# Nanobody substitutions against a bacterial ATP-binding protein

The target was a bacterial ATP-binding protein, possibly a single domain of it: MTEIFGDFIEDLPTGTEYLILGFSPASIPLKQRWRNNGLSADFLADYLTTFFPNSDEIASHSHKKAEIQCAVSYIANELLENAMKFSMETQGYPISIQLHLNSERIIFVTTNSICWEKVKGFQAFLKRLSTEDPIELYIEQLEKNAREGNSNASGVGFLSMINDYGAKIGWKFQDMNGEQKALAVTTMVQILL

The starting nanobody, numbered sequentially along the chain: QVQLVESGGGLVQPGGSLRLSCVASGFIFFFHIANWFRQAPGKEREFVAGVFAFFDRTYYADSVKGRFTVSRDDAKNTVYLQMNSLKPEDTGVYYCKREDHHHGFALWGQGTQVTVSS

This is the structural model for those sequences.
């Protein structure tokens, strides 16, 4: 079974820069792992911004660099958190995050597993993202969170990526087959420069 | 230390205008999504209007579209809500909220009262 949702590029463009971070989900206590996600995201953001100094260094450029840094840090952290959350339910499938940079875009690629019980619910949410207004979905979630106090409803992260950063997001589900009640899911987030 | 302070509420007649301010301390507001909510007595808190980080894109509840405008002044670390053509139904306590952006906690202001009555 192979299913694709959203904006997924199966043939990645050849990039001039890339970073790959991998994580074993069973090697570090949950609390330590959570802290490492934030540090990893901030590291990726800081490192990647060194490739945007550019010939047009002007006052407005400091805002663009800060925007890129915040976008990368936010997106990378959200992707790592989602990957670890799903993977903790599925026997320790390895998690990776890749960043690819070229002149047109930044592409984040994460891979993790998702247990069969969660697949239908997650794919139903992805169908809503493709058929409904993402701003209206975001407002719906904001009101739900306000009524429940400090509730952190799922899906807000993807909606924030789409609405705030103009991200194009795609998902690819693949069979891991035979021995596991889980699928591999690859999440791709694209930010146009 | 880290806080949001709303101001600019008051009593106004139907059809009037008010401008609310939300001043941030201890963090840079530009990097965060800012939302306005309101709560009438005995009612649930409801979304009013918001502005995304970076691109200054704004979004509004249907009940206020065309009457309210969100804006921000990065130099003053402040987000505004301009409210025009006010109706009695707009009466309530207005809250400014910083949305969680980097796994930090959502931050609420204390609120400012807006009363629309003849």
């Amino acid at each position: 079974m192979t299913e694709i949702f959203g904006d997924f590029i199966e043939d990645l463009p050849t990039g001039t820069e890339y970073l790959i971070l991998g994580f074993s989900p069973a090697s570090i206590p949950l609390k330590q792992r959570w802290r490492n996600n934030g540090l990893s995201a901030d590291f990726l953001a800081d490192y990647l911004t060194t490739f945007f100094p550019n010939s047009d260094e002007i006052a407005s450029h400091s805002h663009k660099k800060a925007e890129i840094q915040c976008a990368v840090s936010y997106i990378a952290n959200e992707l790592l958190e989602n990957a670890m959350k799903f993977s903790m339910e599925t026997q320790g499938y390895p998690i990776s995050i890749q960043l690819h940079l070229n002149s047109e875009r930044i592409i984040f690629v994460t891979t993790n597993s998702i247990c069969w019980e969660k697949v239908k619910g997650f794919q139903a949410f992805l169908k809503r993202l493709s058929t409904e207004d993402p701003i209206e979905l975001y407002i719906e979630q904001l009101e739900k969170n306000a009524r429940e106090g400090n509730s952190n409803a799922s899906g807000v992260g993807f909606l924030s990526m789409i609405n705030d950063y103009g991200a194009k997001i795609g998902w690819k589900f693949q069979d891991m087959n035979g021995e596991q009640k889980a699928l591999a899911v690859t999440t791709m987030v694209q930010i146009l420069l | 230390q880290v806080q949001l302070v709303e101001s600019g509420g008051g009593l106004v007649q139907p059809g009037g205008s008010l401008r609310l301010s939300c001043v941030a301390s201890g963090f840079i507001f530009f990097f965060h999504i800012a939302n306005w909510f309101r709560q009438a007595p005995g009612k649930e808190r409801e979304f009013v209007a918001g502005v995304f980080a970076f691109f200054d894109r704004t979004y509004y509840a249907d009940s206020v579209k065309g009457r309210f405008t969100v804006s921000r002044d990065d130099a003053k670390n402040t987000v505004y809500l301009q409210m025009n053509s006010l109706k009695p139904e707009d009466t309530g306590v207005y809250y400014c909220k910083r949305e969680d952006h980097h796994h930090g906690f959502a931050l609420w202001g204390q609120g400012t009262q807006v009363t629309v009555s003849s």

Every structure and effect below was computed, and none was measured.

## Round 1: N35→F/A53→S/R57→Y

Binder N35 (CDR1) grazed target L142. In CDR2, A53 hydrogen-bonded through its backbone to target D164, and R57 bonded to the backbone of target N163. When these substitutions went in, predicted affinity fell sharply, and the starting design remained the running best. No reliable pose emerged, so the cause could not be traced to any one change.

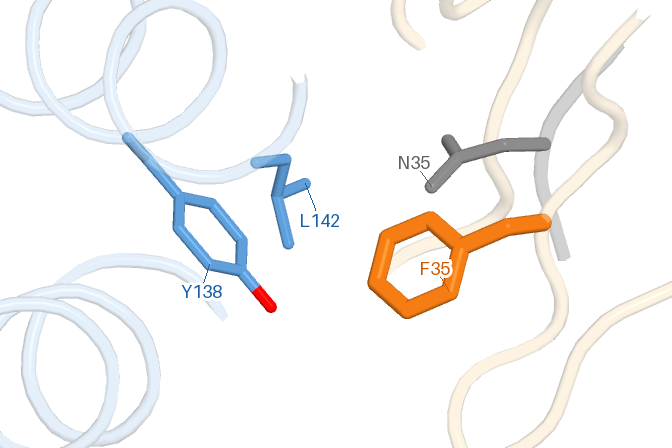
N35→F near target Y138 and L142, with the old side chain gray, the new one orange and target residues blue. Dashes in these pictures mark polar contacts in a single prediction; only those that persist from model to model count as bonds in the text.

## Round 2: I33→M

Binder I33 (CDR1) rested against target D164. Binding was evaluated for I33→M, which was predicted to hurt it. The complex could not be modelled with confidence. Perhaps the longer methionine needed more room than this spot offered.

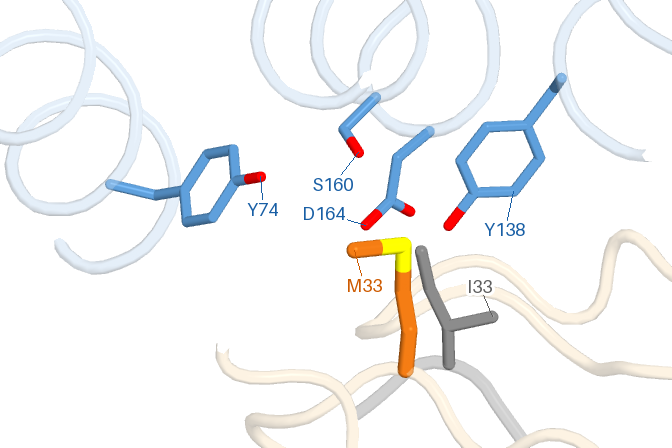
I33→M with target Y74, Y138, S160 and D164.

## Round 3: F54→I

Binder F54 (CDR2) lay against target E67, C70 and Y165. Swapping in isoleucine left predicted binding about level with the running best, so it was not kept. I54 touched the same residues, while binder F52 gained target I135 and binder F31 lost target A66. A nonpolar side chain apparently sufficed without a ring.

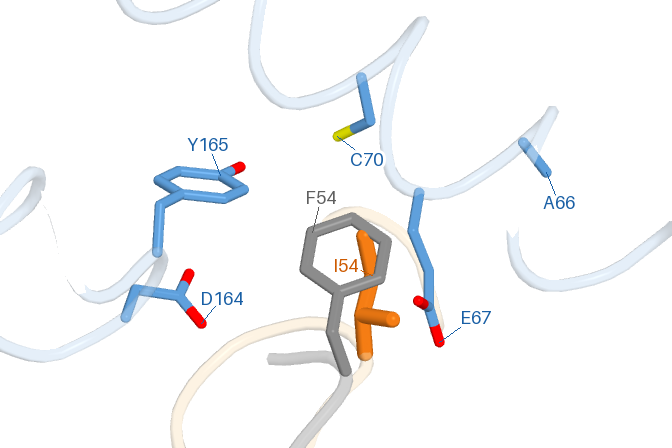
F54→I with target E67, C70 and Y165.

## Round 4: E99→R

Binder E99 (CDR3) leaned on target L142. In the presence of E99→R, modelled binding appeared enhanced, and this became the running best.

R99 made no lasting target contact. Binder F52 gained target I135, while binder Y59 lost it and binder F31 lost target A66. These contacts did not explain the gain. Possibly reversing the charge suited a target surface carrying acids such as E78 and D164.

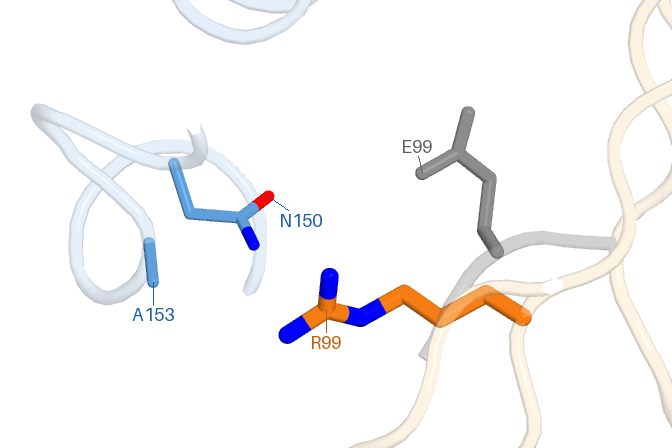
E99→R near target N150 and A153, with the old binder laid onto the new pose.

## Round 5: N35→S/A53→R/F55→M

Binder N35 brushed target L142, A53 had its backbone bond to target D164, and F55 (CDR2) only skimmed D164. With these substitutions introduced, binding was predicted to weaken greatly, and they were dropped. There was no dependable pose to inspect. Arginine might have crowded the backbone bond at 53, but it was not tested alone.

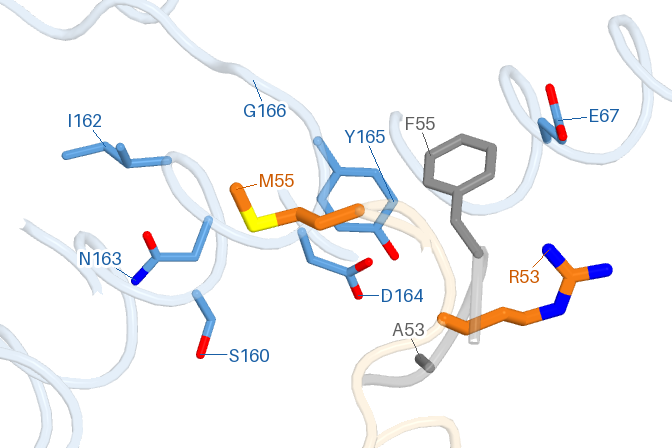
A53→R and F55→M near target N163, D164 and Y165, with the variant laid onto the earlier pose.

## Round 6: A53→K/H101→F/H103→L

Binder A53 bonded to target D164. In CDR3, H101 sat against target Y74 and made a backbone hydrogen bond with target N77, while H103 had no regular partner. Putting this set into the binder lowered predicted affinity steeply, and it was discarded. The binder's placement became uncertain. A long side chain at 53 was again a suspect, as was losing the polar ring at 101.

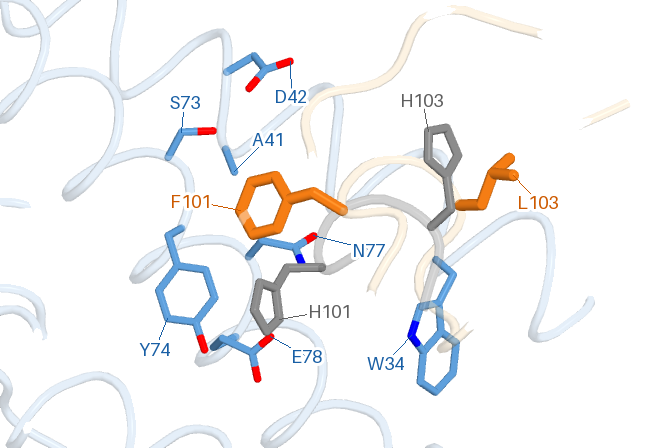
H101→F and H103→L with target W34, S73, Y74 and N77.

## Round 7: F55→D/Y59→R/R99→Y

Binder F55 grazed target D164, Y59 (CDR2) covered target Y138 and I139, and R99 had no stable contact. Evaluated together, the substitutions were predicted to hurt binding badly and were not kept. No trustworthy pose resulted. Plausible liabilities included an acid beside target D164, a charge on a hydrophobic patch, and removal of the arginine from round 4.

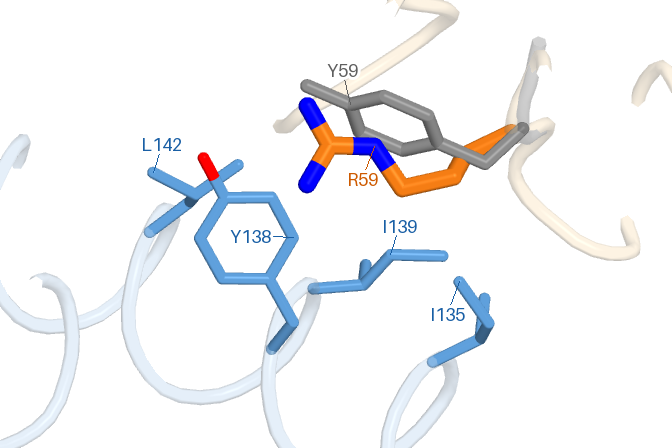
Y59→R near target I135, Y138 and I139, with the variant laid onto the earlier pose.

## Round 8: A53→R/F54→I/H103→P

Binder A53 bonded to target D164, F54 contacted target E67, C70, D164 and Y165, and H103 had no steady partner. Swapping these in gave a much weaker predicted binder, which was set aside. It had no convincing pose. F54→I alone had been tolerated in the starting design, so suspicion fell on bulk at 53 or on proline constraining CDR3.

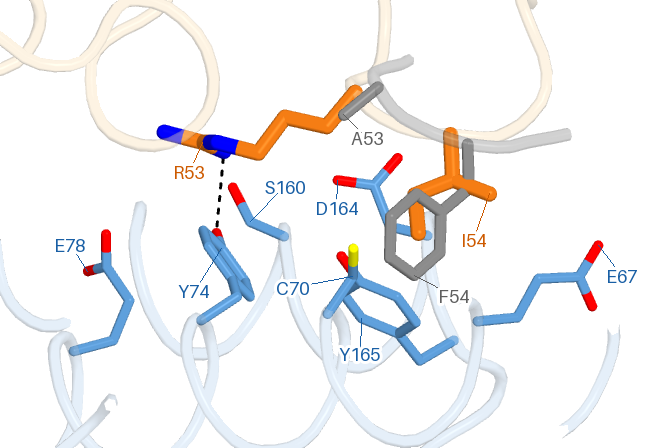
F54→I and A53→R with target E67, C70, D164 and Y165.

## Round 9: H103→L

Binder H103 had no persistent target contact. With leucine present, modelled binding appeared unaffected, and the running best stood. L103 found no partner either, although binder F31 picked up target E67 and binder R99 picked up target Y74. This suggested that round 6's loss involved its other substitutions.

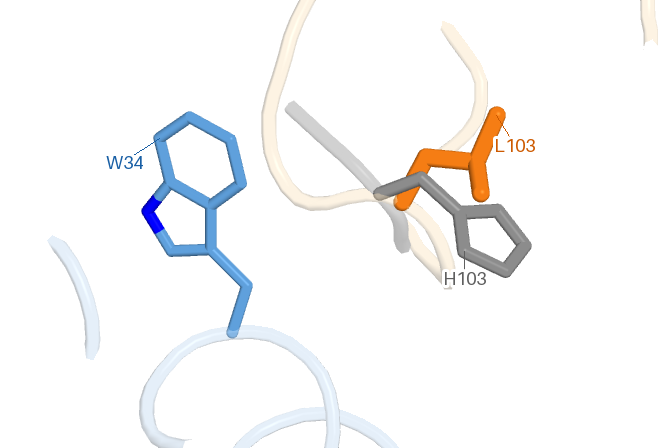
H103→L near target W34.

## Round 10: N35→D/F52→M/H102→D

Binder N35 lightly touched target L142, F52 (CDR2) nestled among target I135, Y138, N163 and D164, and H102 (CDR3) hydrogen-bonded to target S73. Once these substitutions were introduced, binding was expected to weaken severely, and they were dropped. The pose was unresolved. Losing a well-surrounded ring or adding acids near an acidic surface could each have contributed.

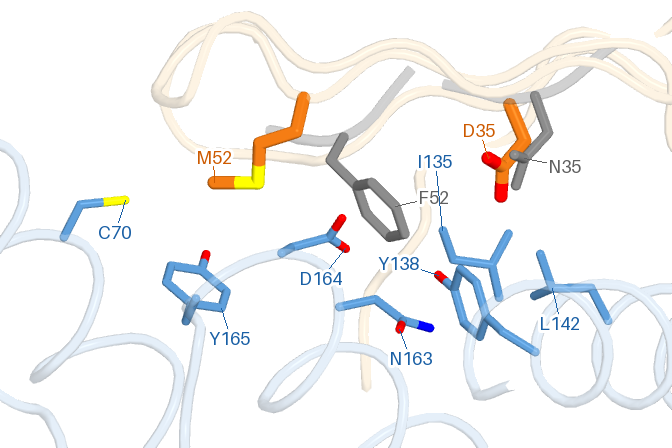
F52→M and N35→D with target I135, Y138, L142 and D164.

## Round 11: R57→K

Binder R57 hydrogen-bonded to the backbone of target N163. When lysine was put in, predicted affinity held, and arginine stayed in the running best. K57 made the same bond, so either long, basic donor seemed able to reach that backbone.

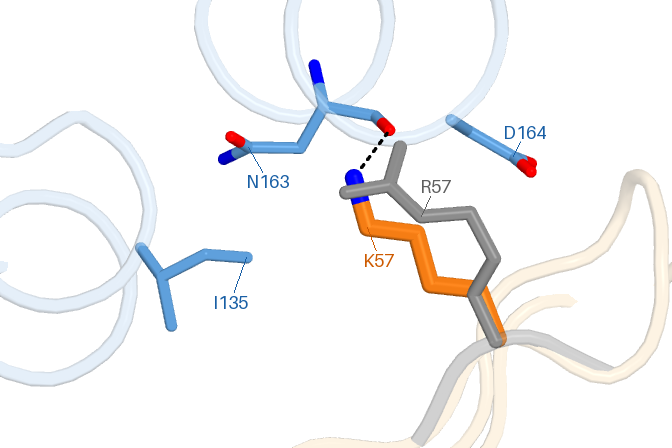
R57→K with target I135, N163 and D164.

## Round 12: Y59→M

Binder Y59 lay across target Y138 and I139. On evaluation, Y59→M was predicted to hurt binding and was not carried forward. M59 kept Y138 but lost I139. Binder F52 also lost target I135, while binder I33 gained target D164. A broad ring probably covered this hydrophobic patch better than a slender chain.

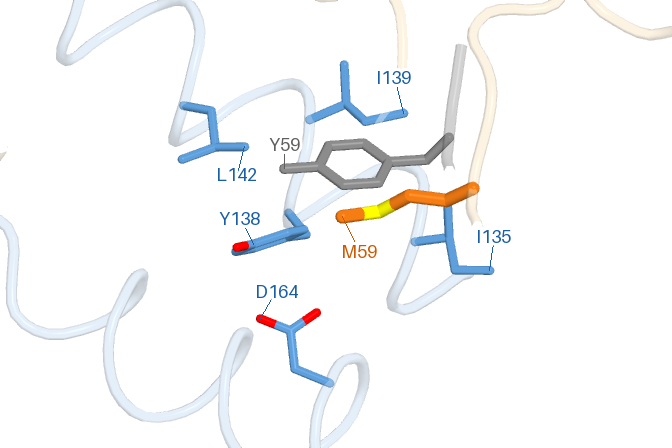
Y59→M with target I135, Y138 and I139.

## Round 13: F52→V

Binder F52 contacted target I135, Y138, N163 and D164. Swapping in valine produced a far weaker predicted binder, so phenylalanine stayed. No credible pose remained. Valine was probably too short to span the site, and this lone substitution made F52→M a stronger suspect in round 10.

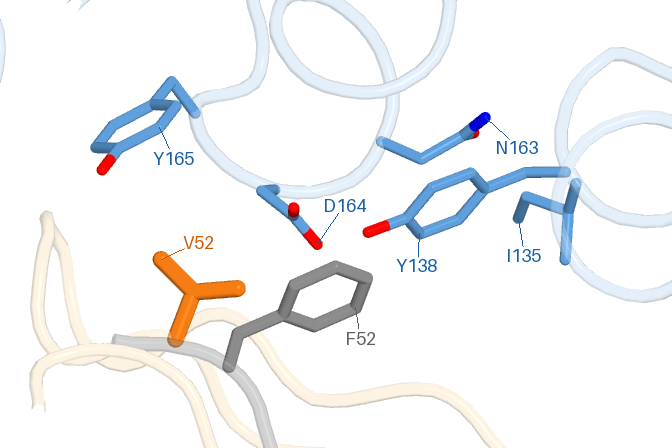
F52→V with target I135, Y138, N163 and D164.

## Round 14: H32→I/F55→S/H102→Y

Binder H32 (CDR1) had no steady contact, F55 skimmed target D164, and H102 bonded to target S73. In the presence of these substitutions, modelled binding appeared greatly enhanced, and all were carried into the new running best.

The pose shifted. S55 hydrogen-bonded to target D164 through both backbone and side chain, Y102 bonded to target D42, and I32 had no regular partner. In this pose binder R99 formed a salt bridge with target E78. Hydroxyls are good donors to carboxylates, which may explain the gain, but no substitution could be credited individually.

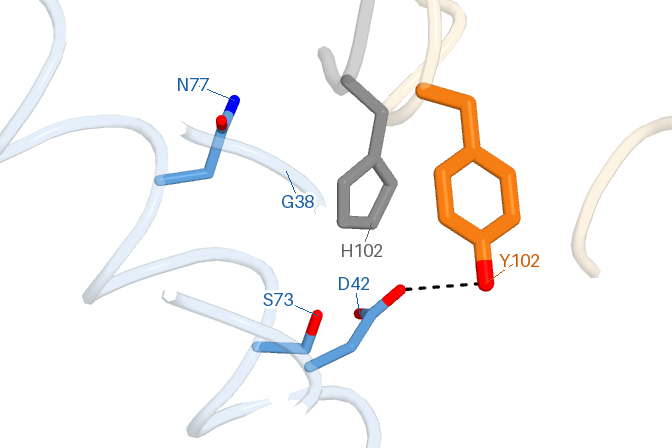
H102→Y with target G38, D42, S73 and N77.

## Round 15: I33→A/H103→K/F105→D

Binder I33 now only brushed target Y74, Y138, S160 and D164, while H103 and F105 (CDR3) had no lasting contacts. With this set introduced, binding was predicted to stay about the same, and it was not adopted.

A33 grazed Y138, and K103 and D105 stayed unengaged. Binder S55 settled against target D164 and binder R57 against target I135, while binder F31 lost target C70. Shrinking position 33 seemed tolerable here, unlike lengthening it in round 2.

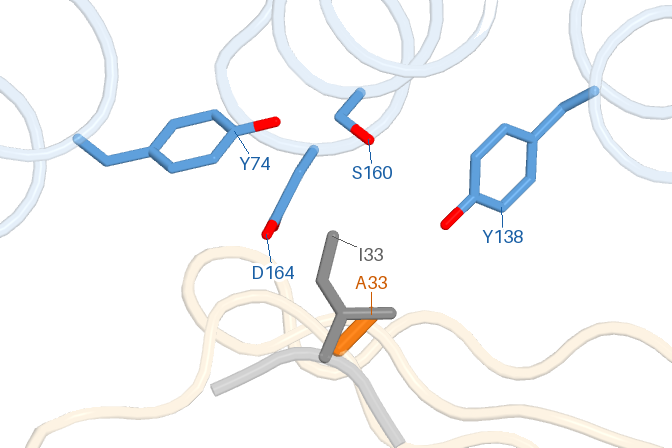
I33→A with target Y74, Y138, S160 and D164.

## Round 16: D100→G/H101→V/H103→K

Binder D100 (CDR3) and H103 had no stable partners. H101 hydrogen-bonded to target D42 and S73 and rested against S73 and N77. When these substitutions went in, predicted affinity dropped sharply, and the running best stood.

The pose moved. V101 made only a backbone bond to target E78, G100 grazed target Y74 and E78, and K103 grazed target W34. Binder F54 and S55 lost their hydrogen bonds to target D164, which instead touched binder A53 and formed a salt bridge with binder R99. Valine cannot replace histidine's side-chain bonds, a likely cause, though glycine might also have loosened the loop.

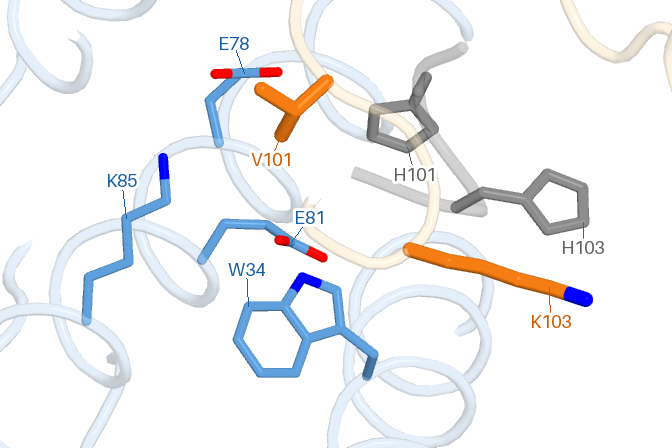
H101→V and H103→K near target W34, E78 and E81, with the old binder laid onto the new pose.

## Round 17: F52→Y/F54→I/F105→L

Binder F52 sat among target I135, Y138, N163 and D164. F54 touched target E67 and Y165 and made a backbone bond to D164, while F105 had no steady contact. This combination was evaluated as far worse for predicted binding and was discarded.

The binder docked differently. Y52 moved to target Y165 and G166, and L105 stayed unengaged. I54 made backbone bonds to target K64 and E67 and touched E67, I68, A71, I191 and L193. Because F54→I had been tolerated in an earlier pose, the extra hydroxyl at 52 was a plausible but unproven cause.

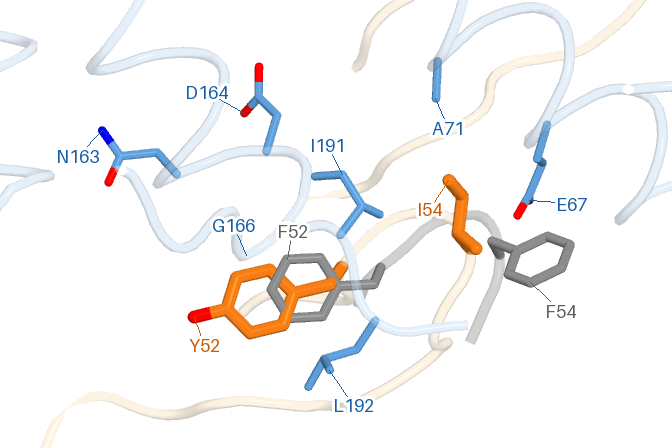
F54→I and F52→Y near target E67, A71, D164 and G166, with the old binder laid onto the new pose.

## Round 18: N35→T/F54→Y/R99→K

Binder N35 brushed target Y138 and L142, F54 contacted target E67, D164 and Y165, and R99 paired with target E78. Swapping these in left predicted binding much like that of the running best, which was retained.

T35 grazed L142. Y54 kept the old contacts and added a hydrogen bond to target H63, while K99 formed salt bridges with target E78 and E81. Binder H101 also reached target G38, and binder Y102 reached target L39. These conservative changes apparently preserved the interface, but the extra contacts brought no predicted gain.

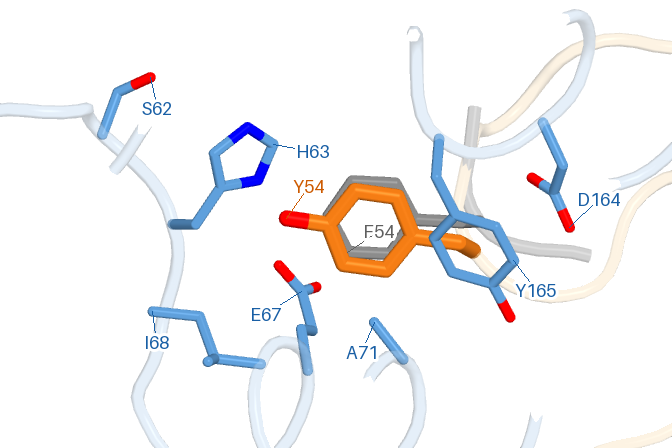
F54→Y with target H63, E67, D164 and Y165.

## The final design

The best design overall came from round 14 and carried H32→I/F55→S/E99→R/H102→Y: QVQLVESGGGLVQPGGSLRLSCVASGFIFFFIIANWFRQAPGKEREFVAGVFAFSDRTYYADSVKGRFTVSRDDAKNTVYLQMNSLKPEDTGVYYCKRRDHYHGFALWGQGTQVTVSS

Its predicted binding was far better than the start's, with moderate confidence in the modelled interface.

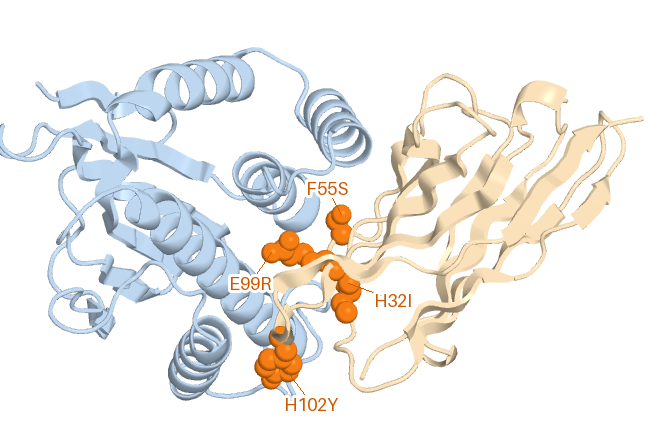
The final complex, with the target pale blue, the binder pale orange and side chains that differ from the start as orange spheres.

## What this target wants

The predictions favored aromatic cover for the target's hydrophobic patch, with binder F52 on I135 and Y138 and binder Y59 on Y138 and I139. Framework F37 and F47 covered the region around target L142, though neither was varied.

Around the target's acids, they favored donors and positive charge. Binder A53, F54 and S55 bonded to D164, H101 and Y102 bonded to D42, and arginine or lysine at 99 paired with E78. Either basic residue at binder 57 reached the backbone of target N163. Binder 54 accepted isoleucine or tyrosine in some settings, and 103 looked permissive.

The clearest things to avoid were shrinking binder F52 and putting methionine at 33 or 59. Replacing A53 or H101 also accompanied large predicted losses, but only in combinations, so those warnings are less certain.